The site on this target asks two different things of a binder. One helix presents a greasy strip, Leu58, Ile59 and Val62, and then turns polar at Glu65 and His66. Beside it, strands and loops bring up the acidic residues Asp43, Asp45 and Asp77, along with stretches of exposed backbone around Val76. A binder has to bury oil on one side and satisfy charge and hydrogen bonds on the other, without one job spoiling the other.

The target is a nucleotidyltransferase family protein from Rhodospirillaceae, possibly a single domain of it. The binder is a nanobody. The structures are computed models, and every effect on binding reported here is likewise a calculated interface score, not a laboratory result. Residues are numbered sequentially along each chain, not by an antibody scheme.

Target sequence: MPPNIETIRTALDRRATELARYKVRGMSVFGSVARREAGSDSDIDLLVEFDERRRPTLIDLVGLEHFLADLFQGPVDVVEATGLKPGIRDRVLRDAVKVF

Starting nanobody: QVKLQESGGGLVQPGGSLRLSCASSVPLSSLKVTGWYRQAPGKQRELVAGIFSSGITFYADSVKGRFTISRDDAKNTVFLQMNSLTTEDTAVYYCNALGKGRRGGRSYWGQGTQVTVSS

Computed backbone of the complex, before any changes:
């Protein structure tokens, strides 16, 4: 089944406690899932917003990426907005759809 | 499919040291990050250390200064040197890797190796 926004949102809402343990404040999809163009083999591209007051580290980012890869049983790509190239950042942020 | 095999666990007294090894069936350069989780009885697994393909390392606060992660690319092996062990380090240690790719990757797990710190 192709990944879709509604399924992703439902799965993340059910795991809010785990997401909070990784210091997540919010999350959005972008890329083909956000554009509703995803096929069954599409990656799930996720923008994460951490609670910066909790001083997130690479432990939190890598741990979150592992957790989400296991949750969705498939390829995920987790980035902060600052990890996007400046030339494409505005397009990605315009297309992003909040899922948590 | 990536296969990961841990070794080096065992019984050690508090204050002692152990060195864990994780052999990968693929080159480490083909993996985004390789590292170690641990799970103590009745607790959730926690990420304790990792090393990116670039060589950048990171550690959980609970092990900083005591544990050192390193790699030998020629042997496709990642090591965890664990010093100044305490009973709170008792756990099954799992090698873990995240696959490499612009679109993200899958998570791969070893079978685990027991580390027991006891007097």
């Amino acid at each position: 089944m192709p990944p879709n926004i509604e399924t992703i949102r439902t799965a993340l809402d059910r795991r809010a406690t785990e997401l909070a343990r990784y210091k997540v404040r919010g999350m959005s999809v972008f890329g083909s899932v956000a554009r509703r163009e995803a096929g069954s083999d599409s990656d799930i591209d996720l923008l994460v917003e951490f609670d910066e007051r909790r001083r997130p580290t690479l432990i939190d980012l890598v741990g979150l990426e592992h957790f989400l890869a296991d949750l969705f049983q498939g390829p995920v790509d987790v980035v902060e907005a600052t990890g996007l190239k400046p030339g494409i950042r505005d397009r990605v942020l315009r297309d992003a759809v909040k899922v948590f | 499919q990536v296969k990961l095999q841990e070794s080096g666990g065992g019984l050690v007294q508090p204050g002692g040291s152990l060195r864990l090894s994780c052999a990968s069936s693929v080159p480490l350069s083909s993996l985004k990050v390789t590292g170690w989780y641990r799970q103590a009885p009745g607790k959730q697994r926690e990420l304790v250390a990792g090393i990116f393909s670039s060589g950048i390392t990171f550690y959980a606060d609970s092990v900083k200064g005591r544990f050192t992660i390193s790699r030998d690319d020629a042997k496709n092996t990642v090591f965890l040197q664990m010093n100044s062990l305490t009973t709170e380090d008792t756990a099954v240690y799992y090698c873990n890797a995240l696959g490499k790719g612009r679109r993200g990757g899958r998570s791969y797990w070893g079978q685990g190796t027991q580390v027991t710190v006891s007097s």

In the starting model, the binder's Phe58 and Phe52 (CDR2) and Leu47 (framework) cover the greasy strip. Lys32 (CDR1) forms a salt bridge with target Glu65, while Tyr37 (framework), Asn96 and Leu98 (both CDR3) gather around target His66. This nanobody is the first reference. Each round mutates the current reference, which changes only when a variant is predicted to bind better.

Round 1: Leu98Ile

Leu98Ile is predicted to make binding weaker. The reference stays as it is. Position 98 is in CDR3, where Leu98 packs against the target's Glu65 and His66. Ile98 packs against the same two residues, so the contacts don't explain the drop. The two side chains differ only in where they branch, and a slightly poorer fit is possible but not visible here.

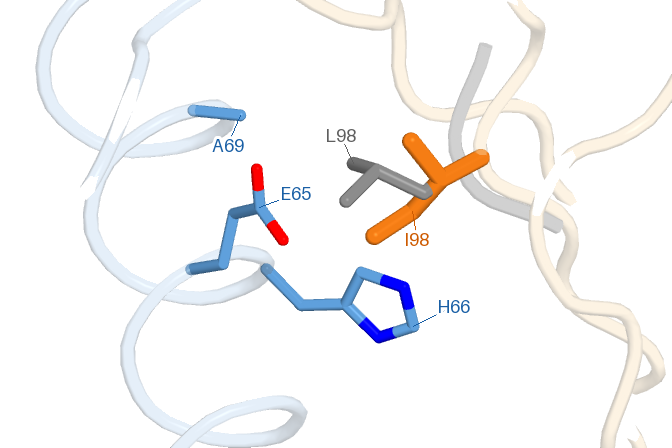
Close-up of Leu98Ile near target residues Glu65, His66 and Ala69, with the old side chain in gray, the new one in orange and the target's residues in blue. In every panel, a dashed line is a polar contact in that particular model; the discussion ignores those that don't recur across predictions.

Round 2: Arg106Lys

Arg106Lys and its predicted consequence for complex formation with the target: no real difference. The reference keeps Arg106. This CDR3 residue sits at the edge of the interface, where Arg106 only grazes the target's Gln73 and Gly74. Lys106 grazes Ala69 instead. Both side chains are long and positively charged, and neither has a firm partner, which probably explains why the swap matters so little.

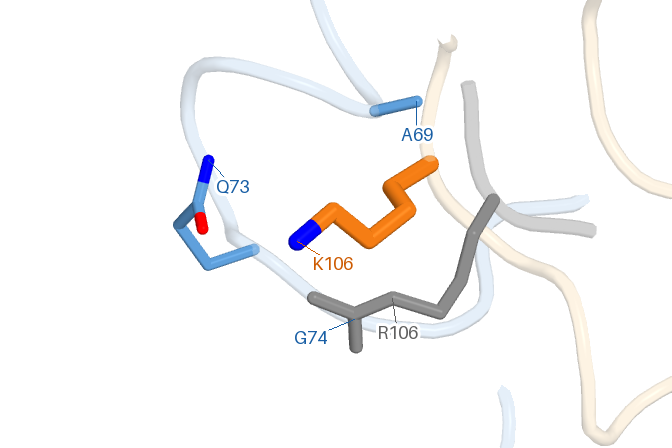
Close-up of Arg106Lys near target residues Ala69, Gln73 and Gly74.

Round 3: Leu98Gly/Arg102Asn/Gly104Ile

Here's the takeaway for Leu98Gly/Arg102Asn/Gly104Ile: binding is predicted to deteriorate badly. The reference is unchanged. All three mutations are in CDR3. Leu98 had packed on target Glu65 and His66, while Arg102 and Gly104 made only marginal contact, near Asp43 and near Pro75 and Val76. None of the replacements keeps a steady contact. The whole binder shifts, and Phe52 loses Leu58, although Tyr37 gains a hydrogen bond to His66. Removing the side chain at 98 plausibly contributes, but the three effects can't be separated.

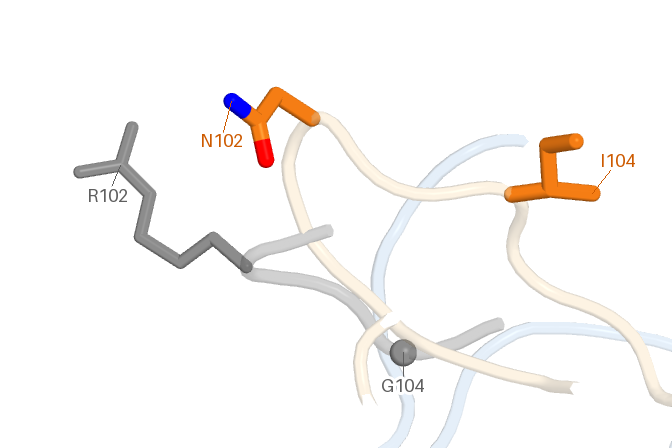
Close-up of Arg102Asn and Gly104Ile, with the old binder laid onto the new pose.

Round 4: Phe58Tyr

Phe58Tyr is predicted to make binding much weaker. The reference keeps Phe58. This CDR2 residue lies over the greasy strip, packing against target Leu58, Ile59 and Val62. With Tyr58 the model no longer settles on a trustworthy arrangement, so its new contacts can't be read. The mutation adds only a hydroxyl, and the likely problem is a polar group placed among oily neighbors.

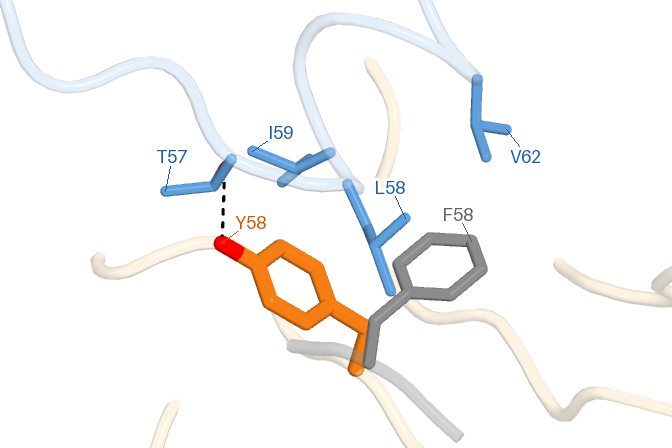
Close-up of Phe58Tyr near target residues Thr57, Leu58, Ile59 and Val62.

Round 5: Phe58Val

Phe58Val and its predicted consequence for complex formation with the target: a large loss. The reference still carries Phe58. Val58 is as greasy as this spot seems to call for, but it reaches only the target's Leu58 and gives up Ile59 and Val62. A new hydrogen bond from Tyr37 to target His66 doesn't make up for that. The probable reason is size: valine is too small to cover what phenylalanine covers.

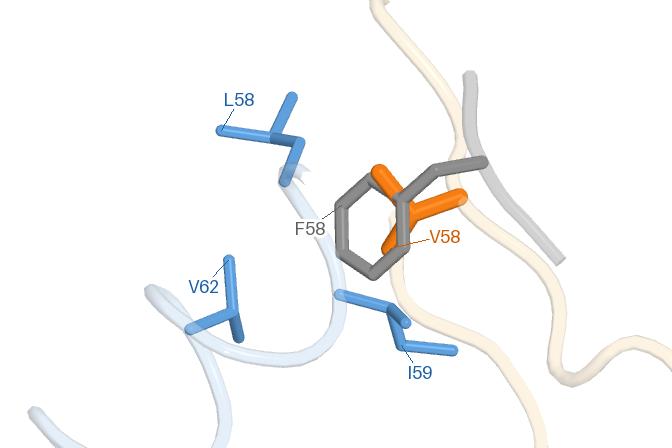
Close-up of Phe58Val near target residues Leu58, Ile59 and Val62.

Round 6: Val33Tyr/Leu98His/Ser107Thr

Here's the takeaway for Val33Tyr/Leu98His/Ser107Thr: binding is predicted to improve. All three mutations are carried forward in a new reference. In CDR1, Val33 merely grazed target Val62, whereas Tyr33 packs on Val62, Glu65 and His66 and hydrogen-bonds to the last two. In CDR3, His98 trades Leu98's packing on His66 for hydrogen bonds to Glu65 and to the backbone of Val76. Thr107 now packs on His66. Elsewhere, Tyr37 gains a hydrogen bond to His66, and Arg106 packs on Pro75. More polar side chains probably suit the polar end of the helix, but this round can't say which mutation matters most.

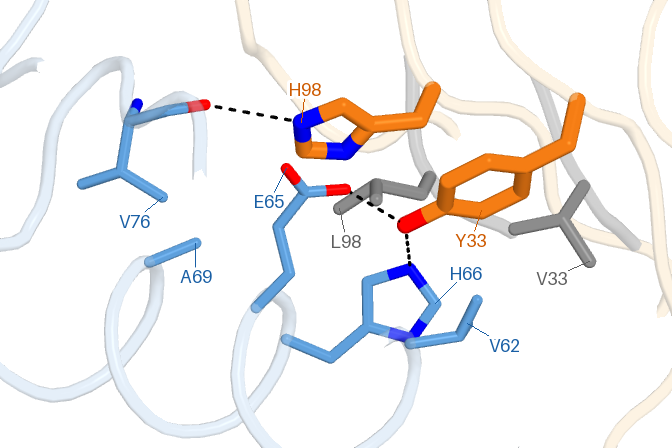
Close-up of Leu98His and Val33Tyr near target residues Val62, Glu65, His66, Ala69 and Val76.

Round 7: Phe52Gln/Phe58Gln/Asn96Ser

Phe52Gln/Phe58Gln/Asn96Ser is predicted to make binding much weaker. The reference stays put. Phe52 and Phe58, both in CDR2, cover the target's greasy strip, and Asn96 in CDR3 hydrogen-bonds to His66. The variant has no reliable modelled placement, so its contacts remain unknown. Putting two polar glutamines against an oily surface is a likely cause, though the share due to Asn96Ser can't be told.

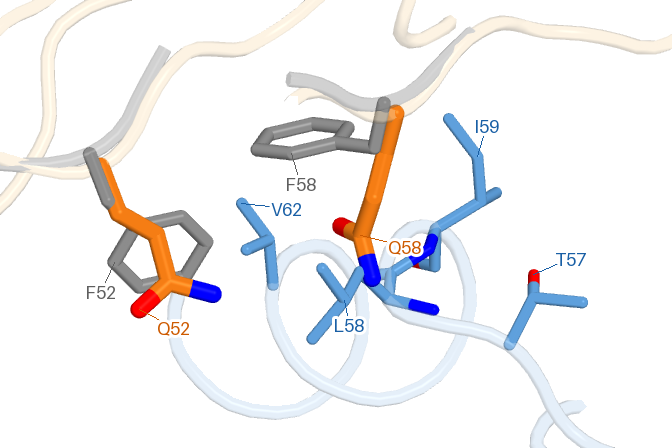
Close-up of Phe58Gln and Phe52Gln near target residues Thr57, Leu58, Ile59 and Val62, with the variant laid onto the earlier design's pose.

Round 8: Lys32Arg/Tyr33Val/Ser53Lys

Lys32Arg/Tyr33Val/Ser53Lys and its predicted consequence for complex formation with the target: a large loss. The reference is kept. In it, Lys32 (CDR1) bridges target Glu65 and Asp77 and hydrogen-bonds to the backbone of Val78, Tyr33 engages Val62, Glu65 and His66, and Ser53 (CDR2) touches nothing steadily. The variant's pose is too uncertain to interpret. Valine can't supply tyrosine's hydrogen bonds, which may be part of the trouble, but the round doesn't isolate it.

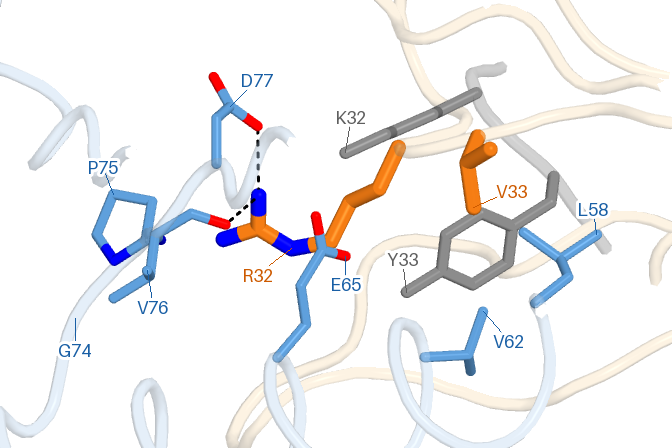
Close-up of Lys32Arg and Tyr33Val near target residues Leu58, Val62, Glu65, Gly74, Pro75, Val76 and Asp77.

Round 9: His98Arg

Here's the takeaway for His98Arg: binding is predicted to deteriorate sharply. The reference retains His98. On paper the new residue does well, with a salt bridge to target Glu65 and a hydrogen bond to the backbone of Val76. The damage shows around it: Tyr33 loses its packing on Glu65, Phe52 loses Val62, and Gly105 loses its backbone pairing with Val76. A new hydrogen bond from Gln44 to Arg21 doesn't compensate. Arginine's greater bulk may be what disturbs these neighbors.

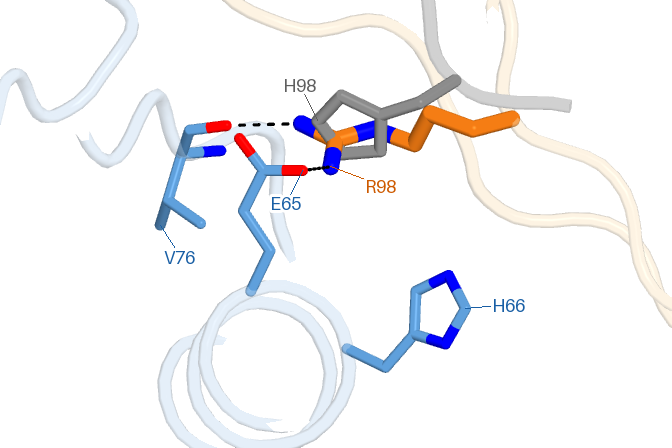
Close-up of His98Arg near target residues Glu65, His66 and Val76.

Round 10: Tyr59Gly/Arg106His/Thr107Tyr

Tyr59Gly/Arg106His/Thr107Tyr is predicted to make binding much weaker. The reference doesn't change. At the edge of CDR2, residue 59 grazes target Ile59 before and after. In CDR3, His106 still packs on Pro75, and Tyr107 gains contacts with Glu65 and Ala69 while keeping His66. His98 and the backbone of Gly105 also pick up hydrogen bonds to Asp77, while Tyr33 loses its packing on Glu65. Most of these changes look favorable, so the contacts don't account for the size of the loss.

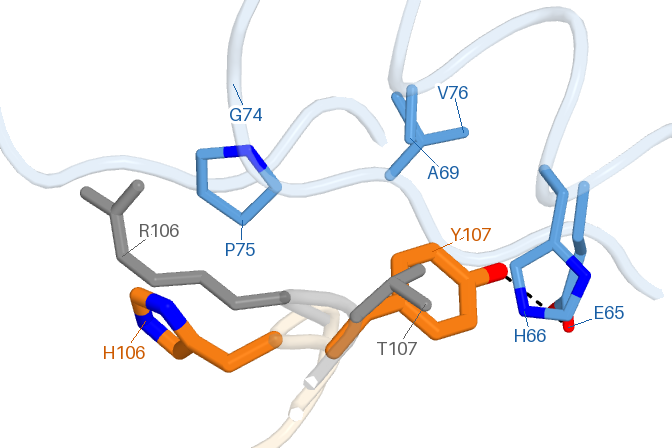
Close-up of Thr107Tyr and Arg106His near target residues Glu65, His66, Ala69, Gly74, Pro75 and Val76.

Round 11: Lys32Trp/Asn96Thr/Gly104Tyr

Lys32Trp/Asn96Thr/Gly104Tyr and its predicted consequence for complex formation with the target: a large loss. The reference stands. Lys32 is the positive charge between target Glu65 and Asp77, Asn96 hydrogen-bonds to His66, and Gly104 lightly touches Asp43 and Pro75. No dependable arrangement emerges for the variant. Tryptophan has no charge to offer the two acids, a probable contributor, but the mutations arrive together and can't be ranked.

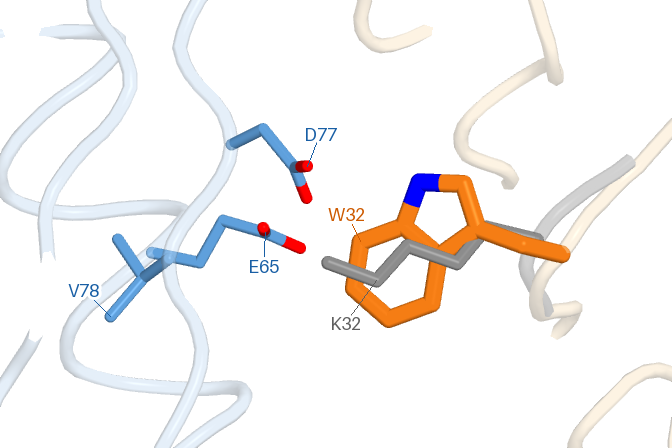
Close-up of Lys32Trp near target residues Glu65, Asp77 and Val78, with the variant laid onto the earlier design's pose.

Round 12: Tyr33Arg/Phe52Leu/Ile56Val

Here's the takeaway for Tyr33Arg/Phe52Leu/Ile56Val: binding is predicted to deteriorate greatly. The reference is untouched. Arg33 holds on to much of Tyr33's role, packing on target Val62, bridging Glu65 and hydrogen-bonding to His66. In CDR2, Leu52 gives up Val62 and only grazes Leu58, and residue 56 grazes Leu58 as before. Thr107 also loses His66, despite new hydrogen bonds to Asp77 from His98 and the backbone of Gly105. The thinner cover over the greasy strip is one plausible cause among several.

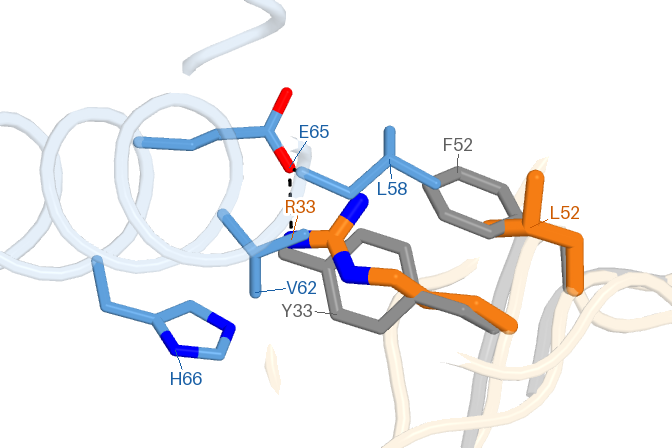
Close-up of Tyr33Arg and Phe52Leu near target residues Leu58, Val62, Glu65 and His66.

Round 13: Tyr33Val

Tyr33Val is predicted to make binding much weaker. The reference keeps Tyr33. This round undoes one of the Round 6 mutations by itself, so the effect belongs to position 33 alone. Tyr33 packs on target Val62, Glu65 and His66 and hydrogen-bonds to the latter two. Val33 leaves the model without a confident arrangement. Valine has neither the aromatic ring nor the hydroxyl, and losing both is the likely reason.

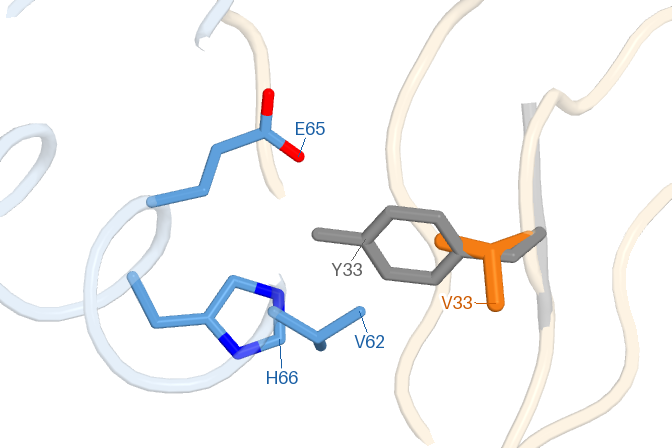
Close-up of Tyr33Val near target residues Val62, Glu65 and His66, with the variant laid onto the earlier design's pose.

Round 14: Thr57Val/Gly105Arg/Thr107Ile

Thr57Val/Gly105Arg/Thr107Ile and its predicted consequence for complex formation with the target: a large loss. The reference carries on. Thr57 (CDR2) just grazes target Leu58, and Thr107 packs on His66. Gly105 works entirely through its backbone, hydrogen-bonding to Asp43 and pairing with the backbone of Val76. The variant's pose can't be trusted. A large side chain at 105 may interfere with that close backbone contact, though the other two mutations could also contribute.

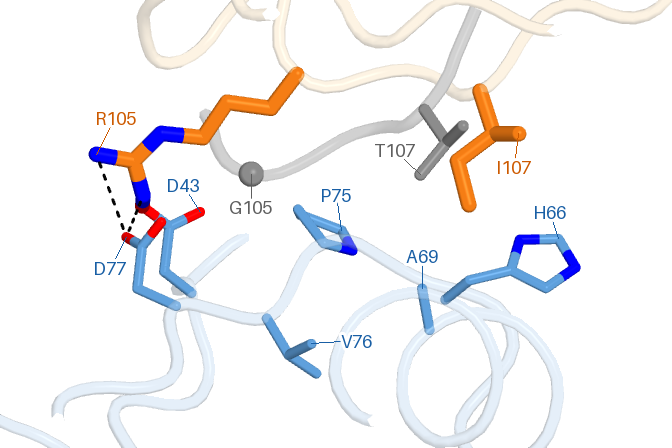
Close-up of Gly105Arg and Thr107Ile near target residues Asp43, His66, Ala69, Pro75, Val76 and Asp77.

Round 15: Gly104Arg

Here's the takeaway for Gly104Arg: binding is predicted to improve. Arg104 joins the reference. Gly104, in CDR3, had only brushed target Asp43 and Pro75. Arg104 forms salt bridges with Asp43 and Asp45 and packs against Asp77. Thr107 loses its packing on His66, apparently a small price. The natural explanation is charge: a positive side chain meets a cluster of acids.

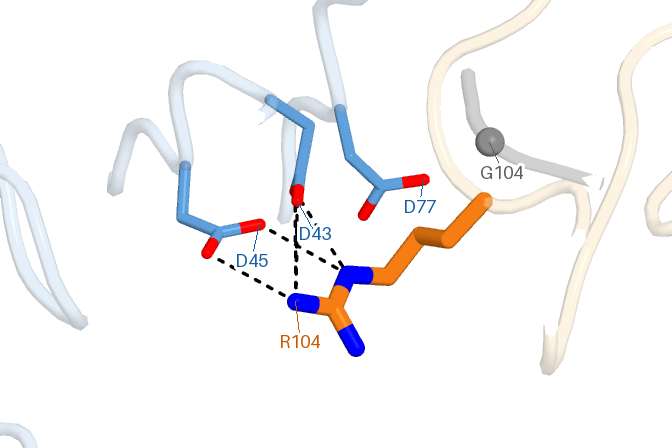
Close-up of Gly104Arg near target residues Asp43, Asp45 and Asp77.

Round 16: His98Leu

His98Leu is predicted to make binding much weaker. The reference keeps His98. This puts back the residue the starting design had at 98, now in a changed setting. Leu98 only grazes target Glu65, and both of histidine's hydrogen bonds disappear. Lys32 also loses Asp77 and the backbone of Val78, and Tyr33 loses its packing on Glu65, while Thr107 regains His66. Leucine can't hydrogen-bond through its side chain, which probably starts the decline.

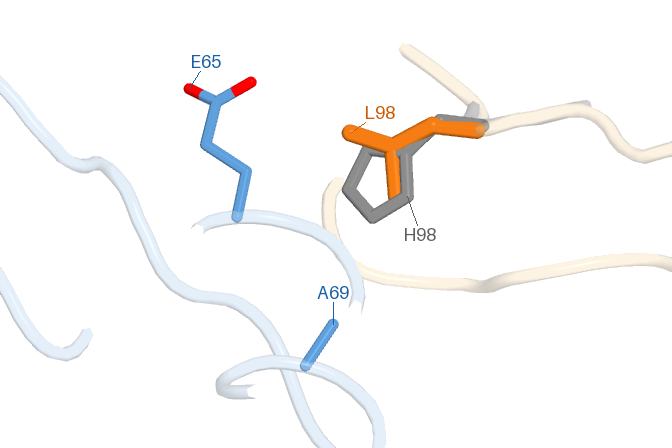
Close-up of His98Leu near target residues Glu65 and Ala69, with the old binder laid onto the new pose.

Round 17: Tyr33Ile/Gly105Gln/Arg106Trp

Tyr33Ile/Gly105Gln/Arg106Trp and its predicted consequence for complex formation with the target: a large loss. The reference remains. Ile33 keeps only target Val62, and Gln105 loses the backbone pairing with Val76. Trp106 packs more widely, over Gln73, Gly74 and Pro75. The binder shifts, and Lys32, Asn96 and His98 each lose a hydrogen bond, with only a new one from Gln44 to Arg21 in return. Wider packing at the rim seems unable to replace lost polar contacts at the center.

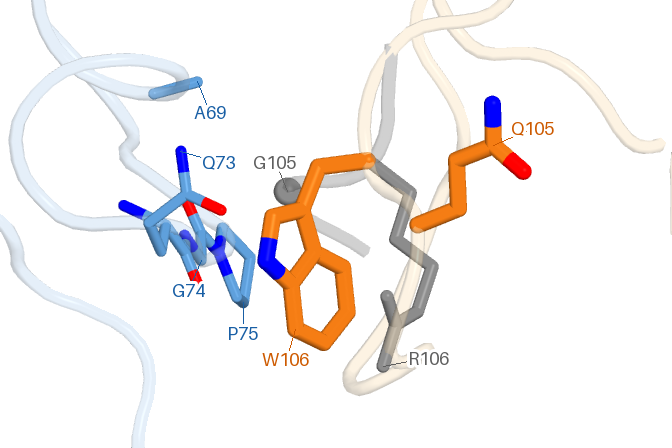
Close-up of Arg106Trp and Gly105Gln near target residues Ala69, Gln73, Gly74 and Pro75, with the old binder laid onto the new pose.

Round 18: Arg104Leu

Here's the takeaway for Arg104Leu: binding is predicted to deteriorate severely. The reference keeps Arg104. Leu104 has no steady contact with the target, so the salt bridges to Asp43 and Asp45 and the packing on Asp77 all go. His98 loses its hydrogen bond to Glu65 as well, while Thr107 regains His66. An uncharged, greasy side chain has little to offer an acidic patch, which is the likely reason.

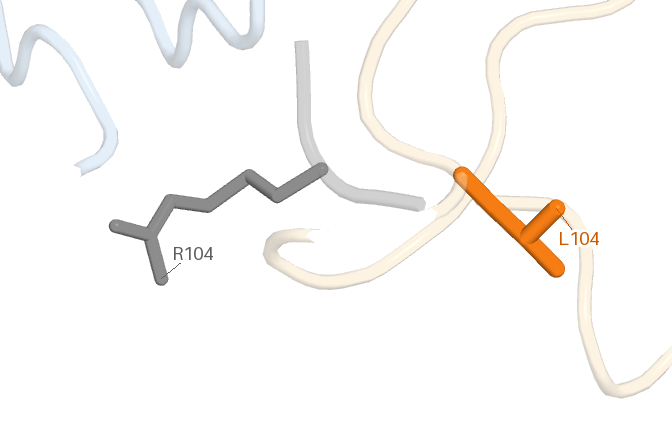
Close-up of Arg104Leu, with the old binder laid onto the new pose.

Round 19: Phe52Met

Phe52Met is predicted to make binding weaker. The reference keeps Phe52. In CDR2, Phe52 packs on target Leu58 and Val62, while Met52 holds Leu58 only. Tyr33 also loses its packing on Glu65. Methionine is greasy too, so the probable shortfall is the missing aromatic ring and the area it covers.

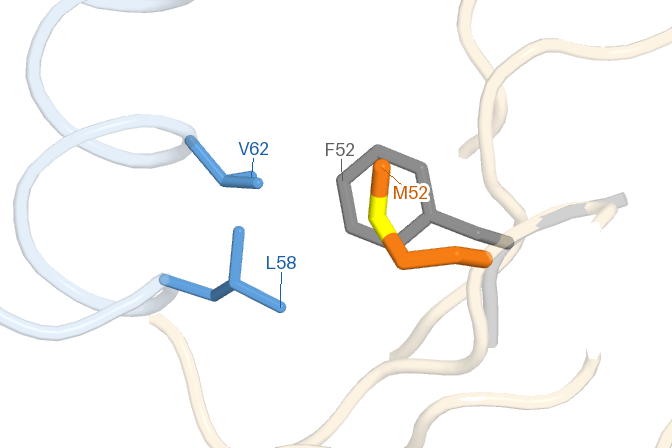
Close-up of Phe52Met near target residues Leu58 and Val62.

The best design

The best design is the reference set in Round 15. It carries Val33Tyr, Leu98His, Gly104Arg and Ser107Thr, and is predicted to bind far better than the starting nanobody.

Final sequence: QVKLQESGGGLVQPGGSLRLSCASSVPLSSLKYTGWYRQAPGKQRELVAGIFSSGITFYADSVKGRFTISRDDAKNTVFLQMNSLTTEDTAVYYCNAHGKGRRRGRTYWGQGTQVTVSS

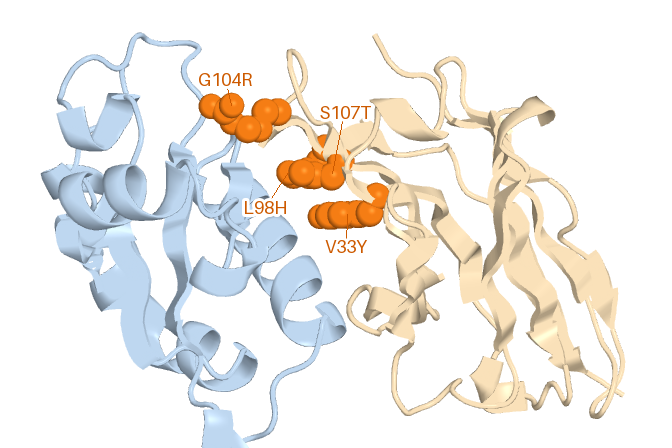
The whole final complex, with the target in pale blue, the binder in pale orange and the side chains that differ from the start as orange spheres.

What this target wants from a binder

The predictions favor large aromatic side chains over the greasy strip of Leu58, Ile59 and Val62. Position 58 wants phenylalanine: a hydroxyl or a smaller side chain each costs a great deal on its own. Position 52 also favors phenylalanine, with methionine a plainer loss.

Near Glu65 and His66, the predictions favor side chains that both pack and hydrogen-bond. Tyrosine suits position 33, and valine there is clearly worse. Histidine suits position 98 in the improved design, where leucine and arginine both fail, so charge opposite Glu65 isn't enough by itself. Lys32 and Asn96 look well matched to their partners, but they were only changed alongside other residues, so their importance is inferred.

Facing Asp43, Asp45 and Asp77, position 104 wants a positive charge: arginine helps and leucine undoes the gain. Gly105 is probably best left small so that its backbone can meet Val76, though that too rests on combined mutations. Position 106 tolerated lysine in the starting design, and the value of Thr107 was never isolated.

What to avoid, then, is polarity or lost bulk over the greasy strip, greasy replacements at 98 and 104, and any new contact that pulls its neighbors out of place.